Designing a minibinder against an alpha/beta hydrolase fold protein

The site on this alpha/beta hydrolase fold protein from the Terrabacteria group posed a mixed chemical problem: a binder had to cover exposed hydrophobic side chains while accommodating the arginines and histidine among them. All structures and binding changes described here were computed, and none was checked by experiment.

Target sequence: MPLLDTATGRIAYDARGSGPAVVLLPSGAHHRRDYDALRALLPDRFRSIGIDWPGHGESPAGSRAADEPHLADLVEQILDQLAPDGAVLVGNSIGGNVAARTAARRPALVRGLMLVDSGGFEPPRLHSRMFCALMGRPWFARAVYPGFSRWYMRSRTSADRRARTDAIATTRTAAGLTAVTQMWHSFTLPEHDLRGLAGRITAPTVVVWGRHDPVLPLAAARNAHALIPGSSLVVIDSGHSPHTSDPASVAAHLVPLLDAAFPAKGPSTTRQ

Starting binder: SSSSQFGEDLKFYINFFADDDDDEDVDDFDDEELAELFLRRLRRFARRAGEDDEELIEEVRRLIRD

Backbone model:
């Protein structure tokens, strides 16, 4: 599997297909294989790129904390090297936060945006702030992740079950546990809140949300939809991970987004 | 009774950290009583994990005061 050099470490990735790029950003504790079922449904005319965050999957630990600003810096470097003409970004949870942040910071690199149960749009609540503080402690995260993953993941598909097993396994390595808890700590910081920058996102955007997500409520989905100009909202009968529970429904909205982001050549390409 | 969102959030954590032997009826607890019960159960859970994480306890106490 290839490794991409970045300023703060190496990132494992794989590319499938050819043509216009879609970059797939996983949730915390999860890795690029969460997208396998979705990627299998994409036409070969699109090049899908899955990445593993630092300390996750086949990526070694990085030299900086795995917080949301750092992960956005990594995605910019990934795009500059693997998709310099721009890509559609798909991100789940922290991956969605990072995708949205990248779309606001580097609009020329983000041709379209799909936010899947994404962090940063939720209203502030004591429950959320306290849980993120607890999960930022390695001893706590390690202890509760098996139960926590059963709580937010459905067991509808084999992809759901593999994703849950993988998330638990990430917390069982020193590098994985460190990165995961750094991600949870990032959620407690002011820069986690994307509601103030959402209006700067100009990319075509689809907000996809699991109806029964116990981690990020539908109120967060409605905030993202209200704040991101021209976006659409799709609610799927799933938990925190629509792309593993119902990849067909996610693909049904992703393919038109890709087509809109990368329109076929027409009269404008035959200019005289 | 105590149906505020703050109180409900605390009751969630009180239940999350409950033992089978715990039998407090929290329906009549005010927010301060709920906070103290939660912090007591969190400290117990940390000790059972072999941890003395007073930084976490203090951070949680600050969040409750906000």
């Amino acid at each position: 599997m290839p490794l991409l050099d970045t300023a703060t470490g190496r990132i494992a990735y794989d590319a499938r297909g050819s043509g216009p790029a879609v970059v797939l950003l996983p949730s915390g504790a999860h890795h690029r294989r969460d997208y396998d079922a979705l990627r299998a449904l994409l036409p070969d005319r699109f090049r899908s790129i899955g990445i593993d965050w630092p300390g996750h999957g086949e990526s070694p630990a990085g030299s900086r904390a795995a917080d949301e600003p750092h992960l956005a810096d990594l995605v910019e470097q990934i795009l500059d090297q693997l998709a310099p003409d721009g890509a559609v970004l798909v991100g789940n949870s922290i991956g969605g936060n990072v995708a949205a942040r990248t779309a606001a910071r580097r609009p020329a690199l983000v041709r379209g945006l799909m936010l899947v149960d994404s962090g940063g749009f939720e209203p502030p609540r004591l429950h959320s702030r306290m849980f993120c503080a607890l999960m930022g402690r390695p001893w706590f995260a390690r202890a509760v992740y098996p139960g926590f993953s059963r709580w937010y993941m459905r067991s509808r598909t084999s992809a759901d079950r593999r994703a849950r097993t993988d998330a638990i396994a990430t917390t069982r390595t020193a590098a994985g546990l460190t990165a995961v808890t750094q991600m949870w700590h990032s959620f407690t910081l002011p820069e986690h809140d994307l509601r103030g920058l959402a209006g700067r996102i100009t990319a075509p955007t689809v907000v996809v949300w699991g109806r029964h997500d116990p981690v990020l409520p539908l109120a967060a989905a409605r905030n993202a939809h209200a704040l991101i100009p021209g976006s659409s909202l799709v609610v799927i009968d799933s938990g925190h991970s629509p792309h593993t529970s119902d990849p067909a429904s996610v693909a049904a909205h992703l393919v038109p987004l890709l087509d809109a982001a990368f329109p076929a050549k027409g009269p404008s390409t035959t200019r005289q | 009774s105590s149906s505020s969102q703050f109180g409900e959030d605390l009751k969630f954590y009180i239940n999350f950290f409950a033992d089978d032997d715990d039998d407090e009826d929290v329906d009549d607890f005010d927010d301060e009583e709920l906070a103290e019960l939660f912090l007591r159960r969190l400290r117990r859970f940390a000790r059972r994990a072999g941890e003395d994480d007073e930084e976490l306890i203090e951070e949680v106490r600050r969040l409750i005061r906000d």

The three-helix binder had 66 residues, so every residue numbered above 100 belongs to the target. Its first helix lay over Leu126, His127 and Phe140, its second reached Met130, Leu134 and Trp139, and its third ran from Arg137 to Arg129.

The first round put tyrosine in place of Asp53 and tryptophan in place of Glu59. Asp53, in a loop, had formed a salt bridge with Arg137 and a hydrogen bond to Trp139, while Glu59 only grazed Ala133. Swapping these in was predicted to leave a far weaker binder, and the starting design stayed. No reliable pose emerged; lost charge and added bulk were both plausible causes.

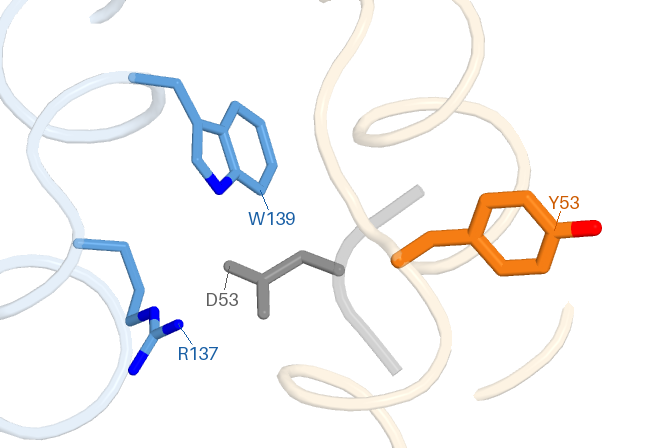
Tyrosine in place of Asp53 near Arg137 and Trp139, overlaid on the earlier pose, with the old side chain gray, the new one orange and target residues blue. Dashes in these pictures mark polar contacts in a single prediction; some don't hold up in repeat predictions, and the text doesn't count them.

The second round tried histidine in place of Phe38, which rested on Met130 from the second helix, and glutamine in place of Asp53. Compared with the starting design, the variant showed a large predicted loss of affinity and was dropped. Its placement was uncertain, but histidine is more polar than phenylalanine, and glutamine cannot form a salt bridge.

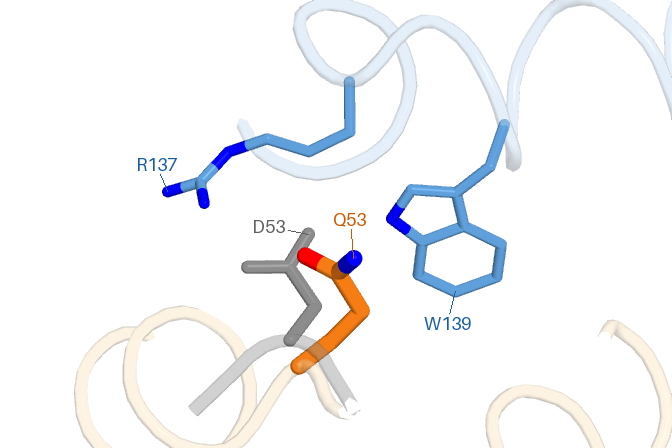
Glutamine in place of Asp53, with Arg137 and Trp139.

Next came glutamate in place of Phe16, a first-helix contact with Phe140, and methionine in place of Phe38. These mutations left computed binding about as it was and were not kept. Met38 still met Met130, suggesting that another hydrophobic side chain could serve there. Glu16 made no lasting contact, and Phe17 also left Phe140, losses that surprisingly carried no clear cost.

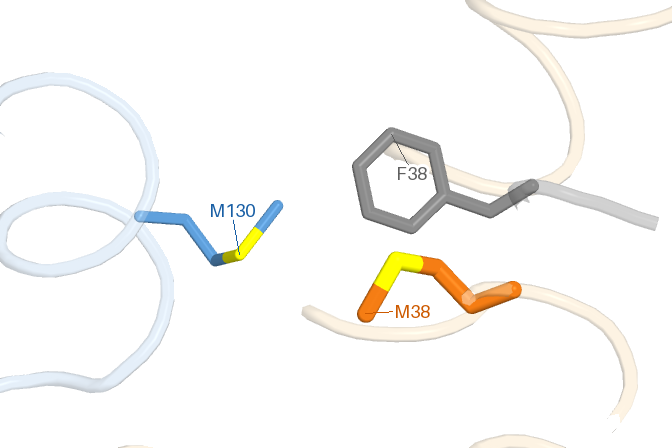
Methionine in place of Phe38, with Met130.

The fourth round placed isoleucine in place of Ala46 and methionine in place of Glu51, both of which bordered Trp139. The pair was expected to leave a weaker binder and was discarded. Both new residues still touched Trp139, but Tyr13 lost Phe131, Phe17 lost Phe140 and Leu42 lost Leu134. Extra bulk beside the tryptophan may have shifted the binder.

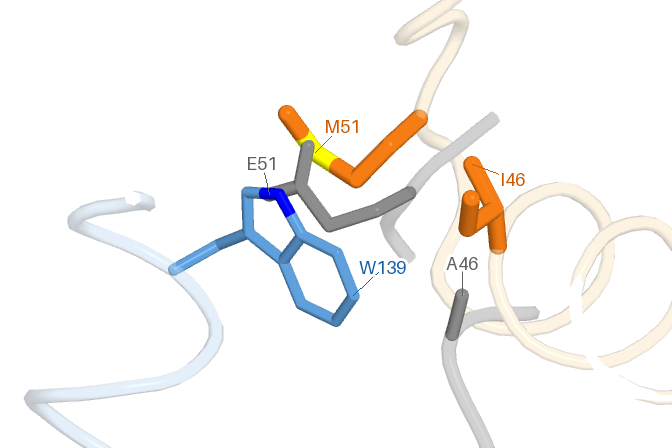
Isoleucine in place of Ala46 and methionine in place of Glu51, with Trp139.

The fifth round combined phenylalanine in place of Tyr13 with leucine in place of Ala46, next to Trp139. Tyr13 had hydrogen-bonded to His127 and the Phe131 backbone, and lay against Met130 and Leu134. Predicted affinity fell far below that of the starting design, which was retained. The model gave no dependable pose. Removing the hydroxyl, crowding Trp139, or both could have been responsible.

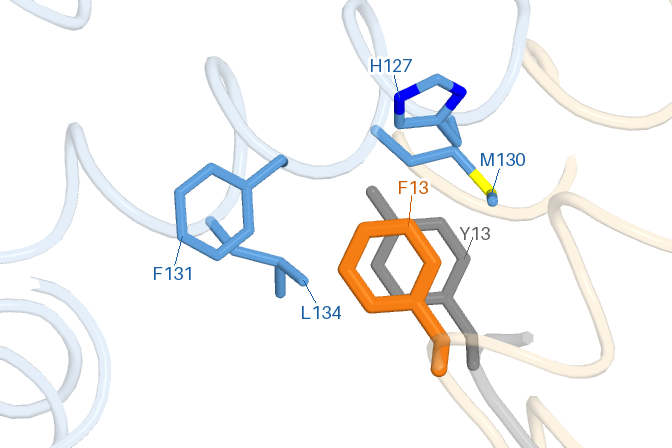
Phenylalanine in place of Tyr13, with His127, Met130, Phe131 and Leu134.

The sixth round introduced threonine in place of Asp9 and leucine in place of Phe29. Asp9 had paired with Arg125 and hydrogen-bonded to the His127 backbone; Phe29 sat in a loop without steady contact. The mutations strengthened computed binding, and this became the best design so far. Thr9 gave up those polar bonds and nestled against Leu126 and His127, where its methyl group may have fitted better than a charge. Leu29 stayed off the target, though an indirect contribution could not be excluded.

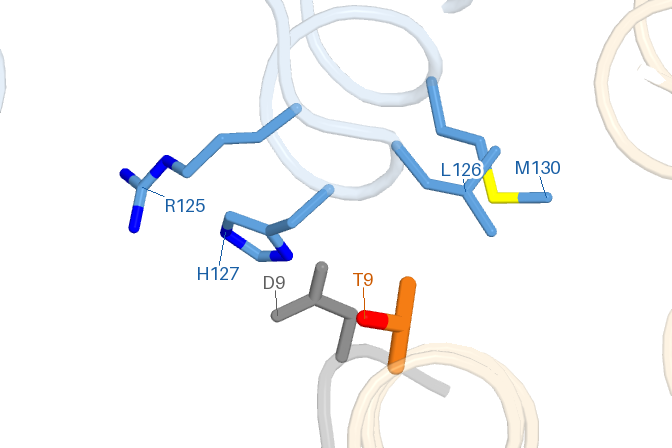
Threonine in place of Asp9, with Arg125, Leu126, His127 and Met130.

Then came aspartate in place of Phe12, which leaned on His127, and isoleucine in place of Glu59, which now touched Ala133. The result was modelled as an about equally good binder and was set aside. Both new side chains only brushed the target, and Tyr13 lost a hydrogen bond to His127. Neither position appeared to contribute much.

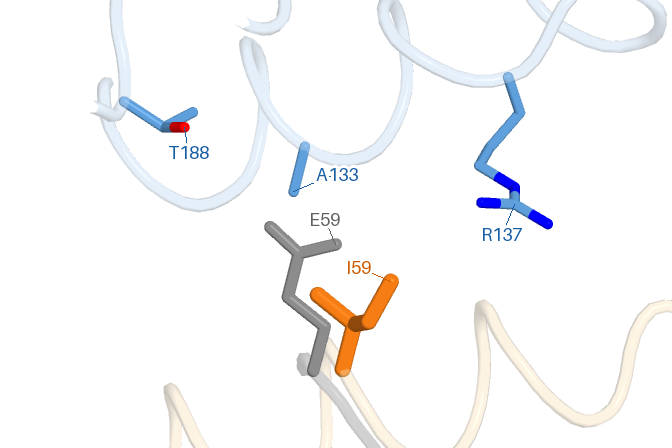
Isoleucine in place of Glu59, with Ala133, Arg137 and Thr188.

The eighth round made a single mutation, glutamate in place of Asp53, the partner of Arg137 and Trp139. Against the best design so far, it showed a large predicted loss of affinity and was rejected. No trustworthy pose was found. Since the charge was unchanged, one extra methylene had probably put the carboxylate out of position to engage both partners.

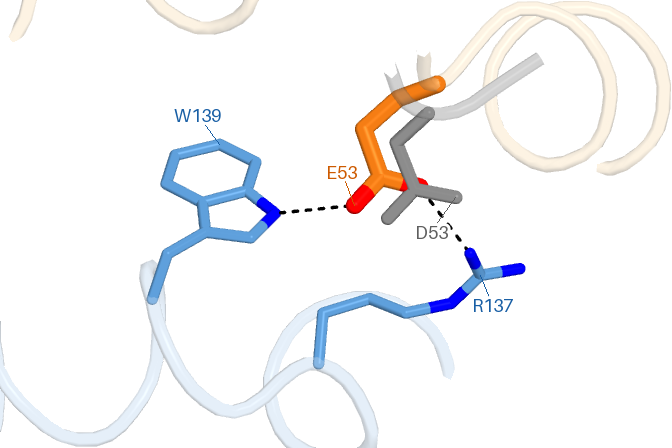
Glutamate in place of Asp53, with Arg137 and Trp139.

The ninth round tried arginine in place of Leu10, in light contact with Met130, and phenylalanine in place of Leu56, which sat against Ala133, Leu134 and Arg137 from the third helix. Together they greatly weakened predicted binding and went no further. The complex could not be modelled with confidence. A charge near Met130 or a ring in a leucine-sized space might each explain this.

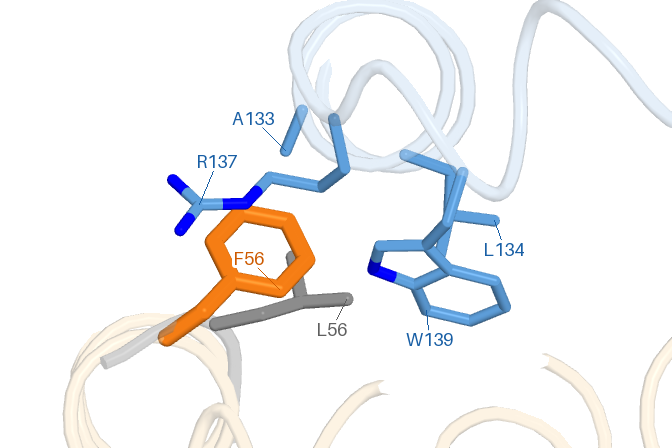
Phenylalanine in place of Leu56, overlaid on the earlier pose, with Ala133, Leu134, Arg137 and Trp139.

The tenth round paired leucine in place of Glu51, beside Trp139, with tyrosine in place of Asp53, which held Arg137 and Trp139. This was predicted to leave a far weaker binder and was not adopted. Leu51 touched Trp139 and Ala143, but Tyr53 engaged nothing steadily, and the first helix lost contacts with Leu126, His127 and Leu134. New hydrophobic contacts apparently could not make up for these losses.

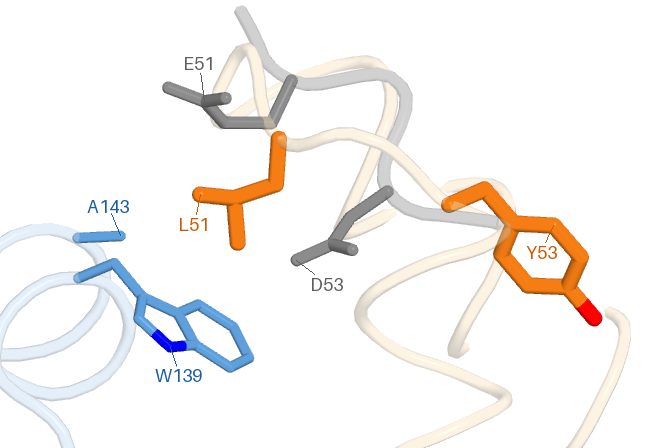
Leucine in place of Glu51 and tyrosine in place of Asp53, with Trp139 and Ala143 and the old binder overlaid on the new pose.

The eleventh round used aspartate in place of Ala49, which faced Trp139, and threonine in place of Asp66, the terminal salt-bridge partner of Arg129. Computed affinity dropped far below that of the best design so far, which stood. The pose was unresolved. Pressing a carboxylate against the tryptophan ring could have been costly, though the two mutations were not separated.

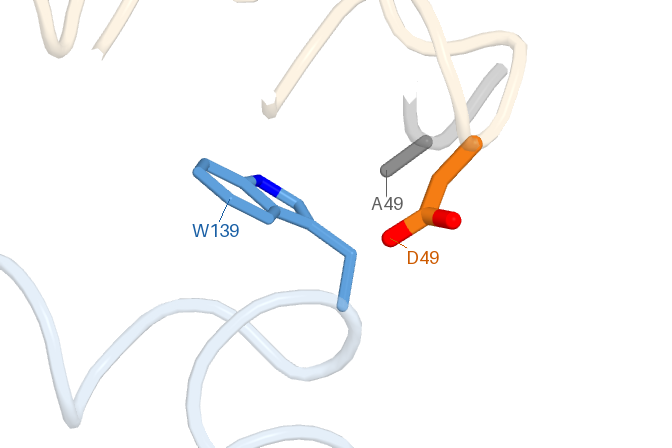
Aspartate in place of Ala49, with Trp139.

The twelfth round put glutamine in place of Val60, a third-helix residue that scarcely reached Met130. This greatly strengthened predicted binding and gave a new best design so far. Gln60 hydrogen-bonded to the Met130 backbone and lay against Met130 and Leu134. Its length probably let it fill space that valine had left open while its amide satisfied a backbone polar group. The gain came even though Phe17 left Leu134 and Asp66 lost its salt bridge to Arg129.

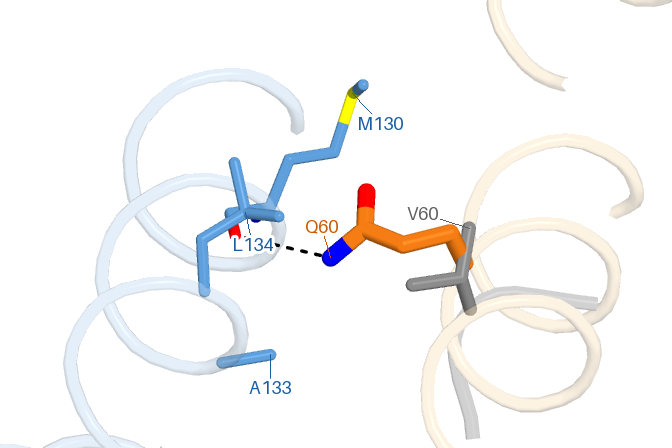
Glutamine in place of Val60, with Met130, Ala133 and Leu134.

The thirteenth round brought isoleucine in place of Leu63, which contacted Arg129 and Met130, and glutamine in place of Asp66, by then only skimming Arg129. The swap was expected to leave a stronger binder, and both mutations were carried forward. Each residue kept its predecessor's partners, while Leu10 settled onto Met130. A snugger fit around that methionine was possible, but neither mutation could be credited alone.

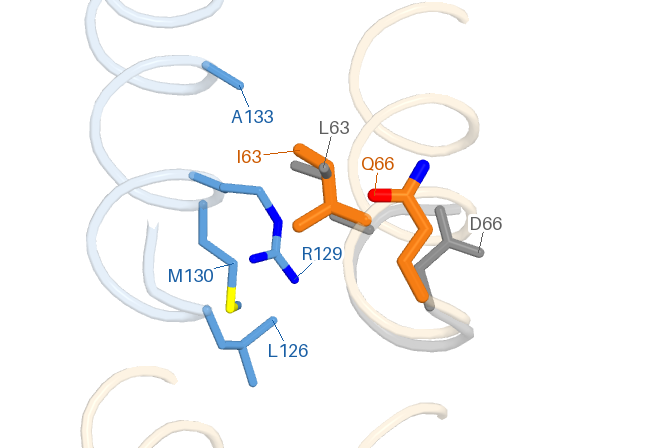
Isoleucine in place of Leu63 and glutamine in place of Asp66, with Leu126, Arg129, Met130 and Ala133.

Next were proline in place of Asp53, still bonded to Arg137 and Trp139, and alanine in place of Gln66, at the edge of Arg129. Relative to the best design so far, the variant showed a large computed loss of affinity and was abandoned. Neither new residue held on to the target, although Leu56 reached Trp139. Losing the aspartate's bonds was the likelier cause, given the earlier glutamate result.

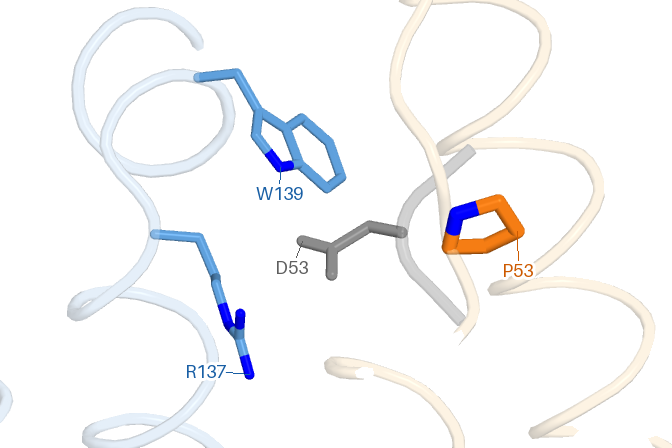
Proline in place of Asp53, with Arg137 and Trp139.

The fifteenth round tested arginine in place of Glu59, which touched Ala133 and now formed a salt bridge with Arg137. The charge reversal left predicted binding essentially unchanged and was not retained. Arg59 stayed on Ala133 and traded the salt bridge for a hydrogen bond to Thr188, perhaps an even exchange at the rim of the interface.

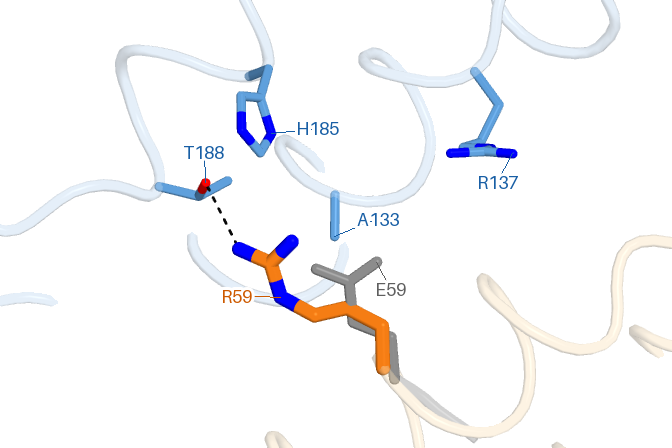
Arginine in place of Glu59, with Ala133, Arg137, His185 and Thr188.

The sixteenth round placed tryptophan in place of Gln66, which lightly touched Arg129. It was modelled as an about equally good binder, so glutamine stayed. Trp66 found no stable partner, suggesting that this end of the chain lay largely outside the interface.

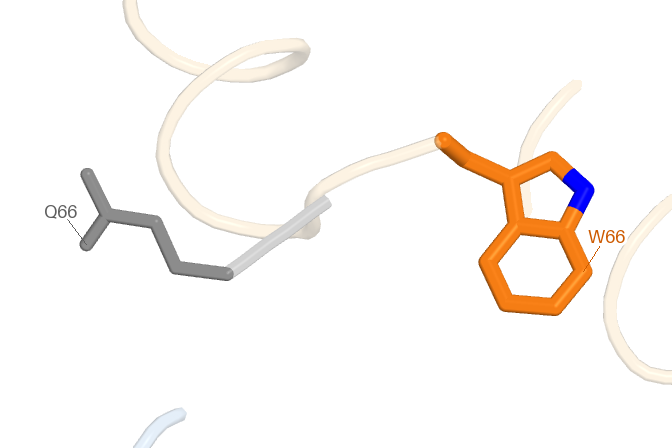
Tryptophan in place of Gln66, with the old binder overlaid on the new pose and no target residue near enough to draw.

The best design overall came from the thirteenth round and carried Thr9, Leu29, Gln60, Ile63 and Gln66. Its interface was modelled with confidence, and it was predicted to bind far better than the starting design.

Final binder: SSSSQFGETLKFYINFFADDDDDEDVDDLDDEELAELFLRRLRRFARRAGEDDEELIEEQRRIIRQ

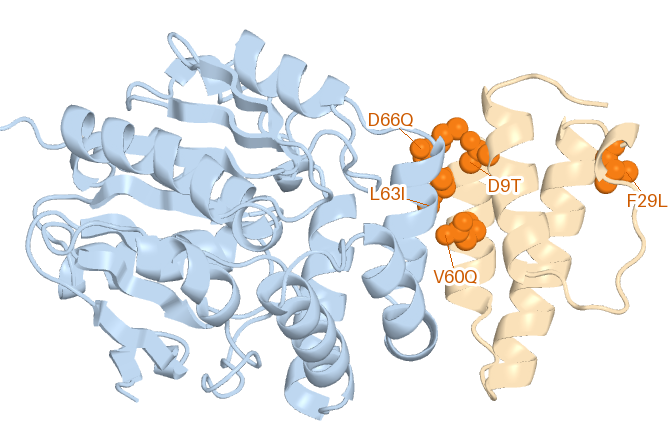
The final complex, with the target pale blue, the binder pale orange and the side chains that differ from the start as orange spheres.

For this target, the predictions favored two precisely placed polar side chains amid hydrophobic packing: aspartate at binder position 53, linking Arg137 and Trp139, and glutamine at 60, reaching the Met130 backbone. Every variant that replaced Asp53 fared far worse, even with glutamate. Around Met130 and Leu134, the favored arrangement included Tyr13 and hydrophobic residues such as Leu10, Phe38, Leu42, Leu56 and Ile63, with Thr9 beside Leu126 and His127.

On the less certain evidence of paired mutations, the predictions favored keeping alanines at 46 and 49 against Trp139, and avoiding a charge at 10, a ring at 56 or removal of the Tyr13 hydroxyl. Positions 12, 16, 59 and 66 tolerated very different side chains in the models, and salt bridges to Arg125 and Arg129 appeared dispensable.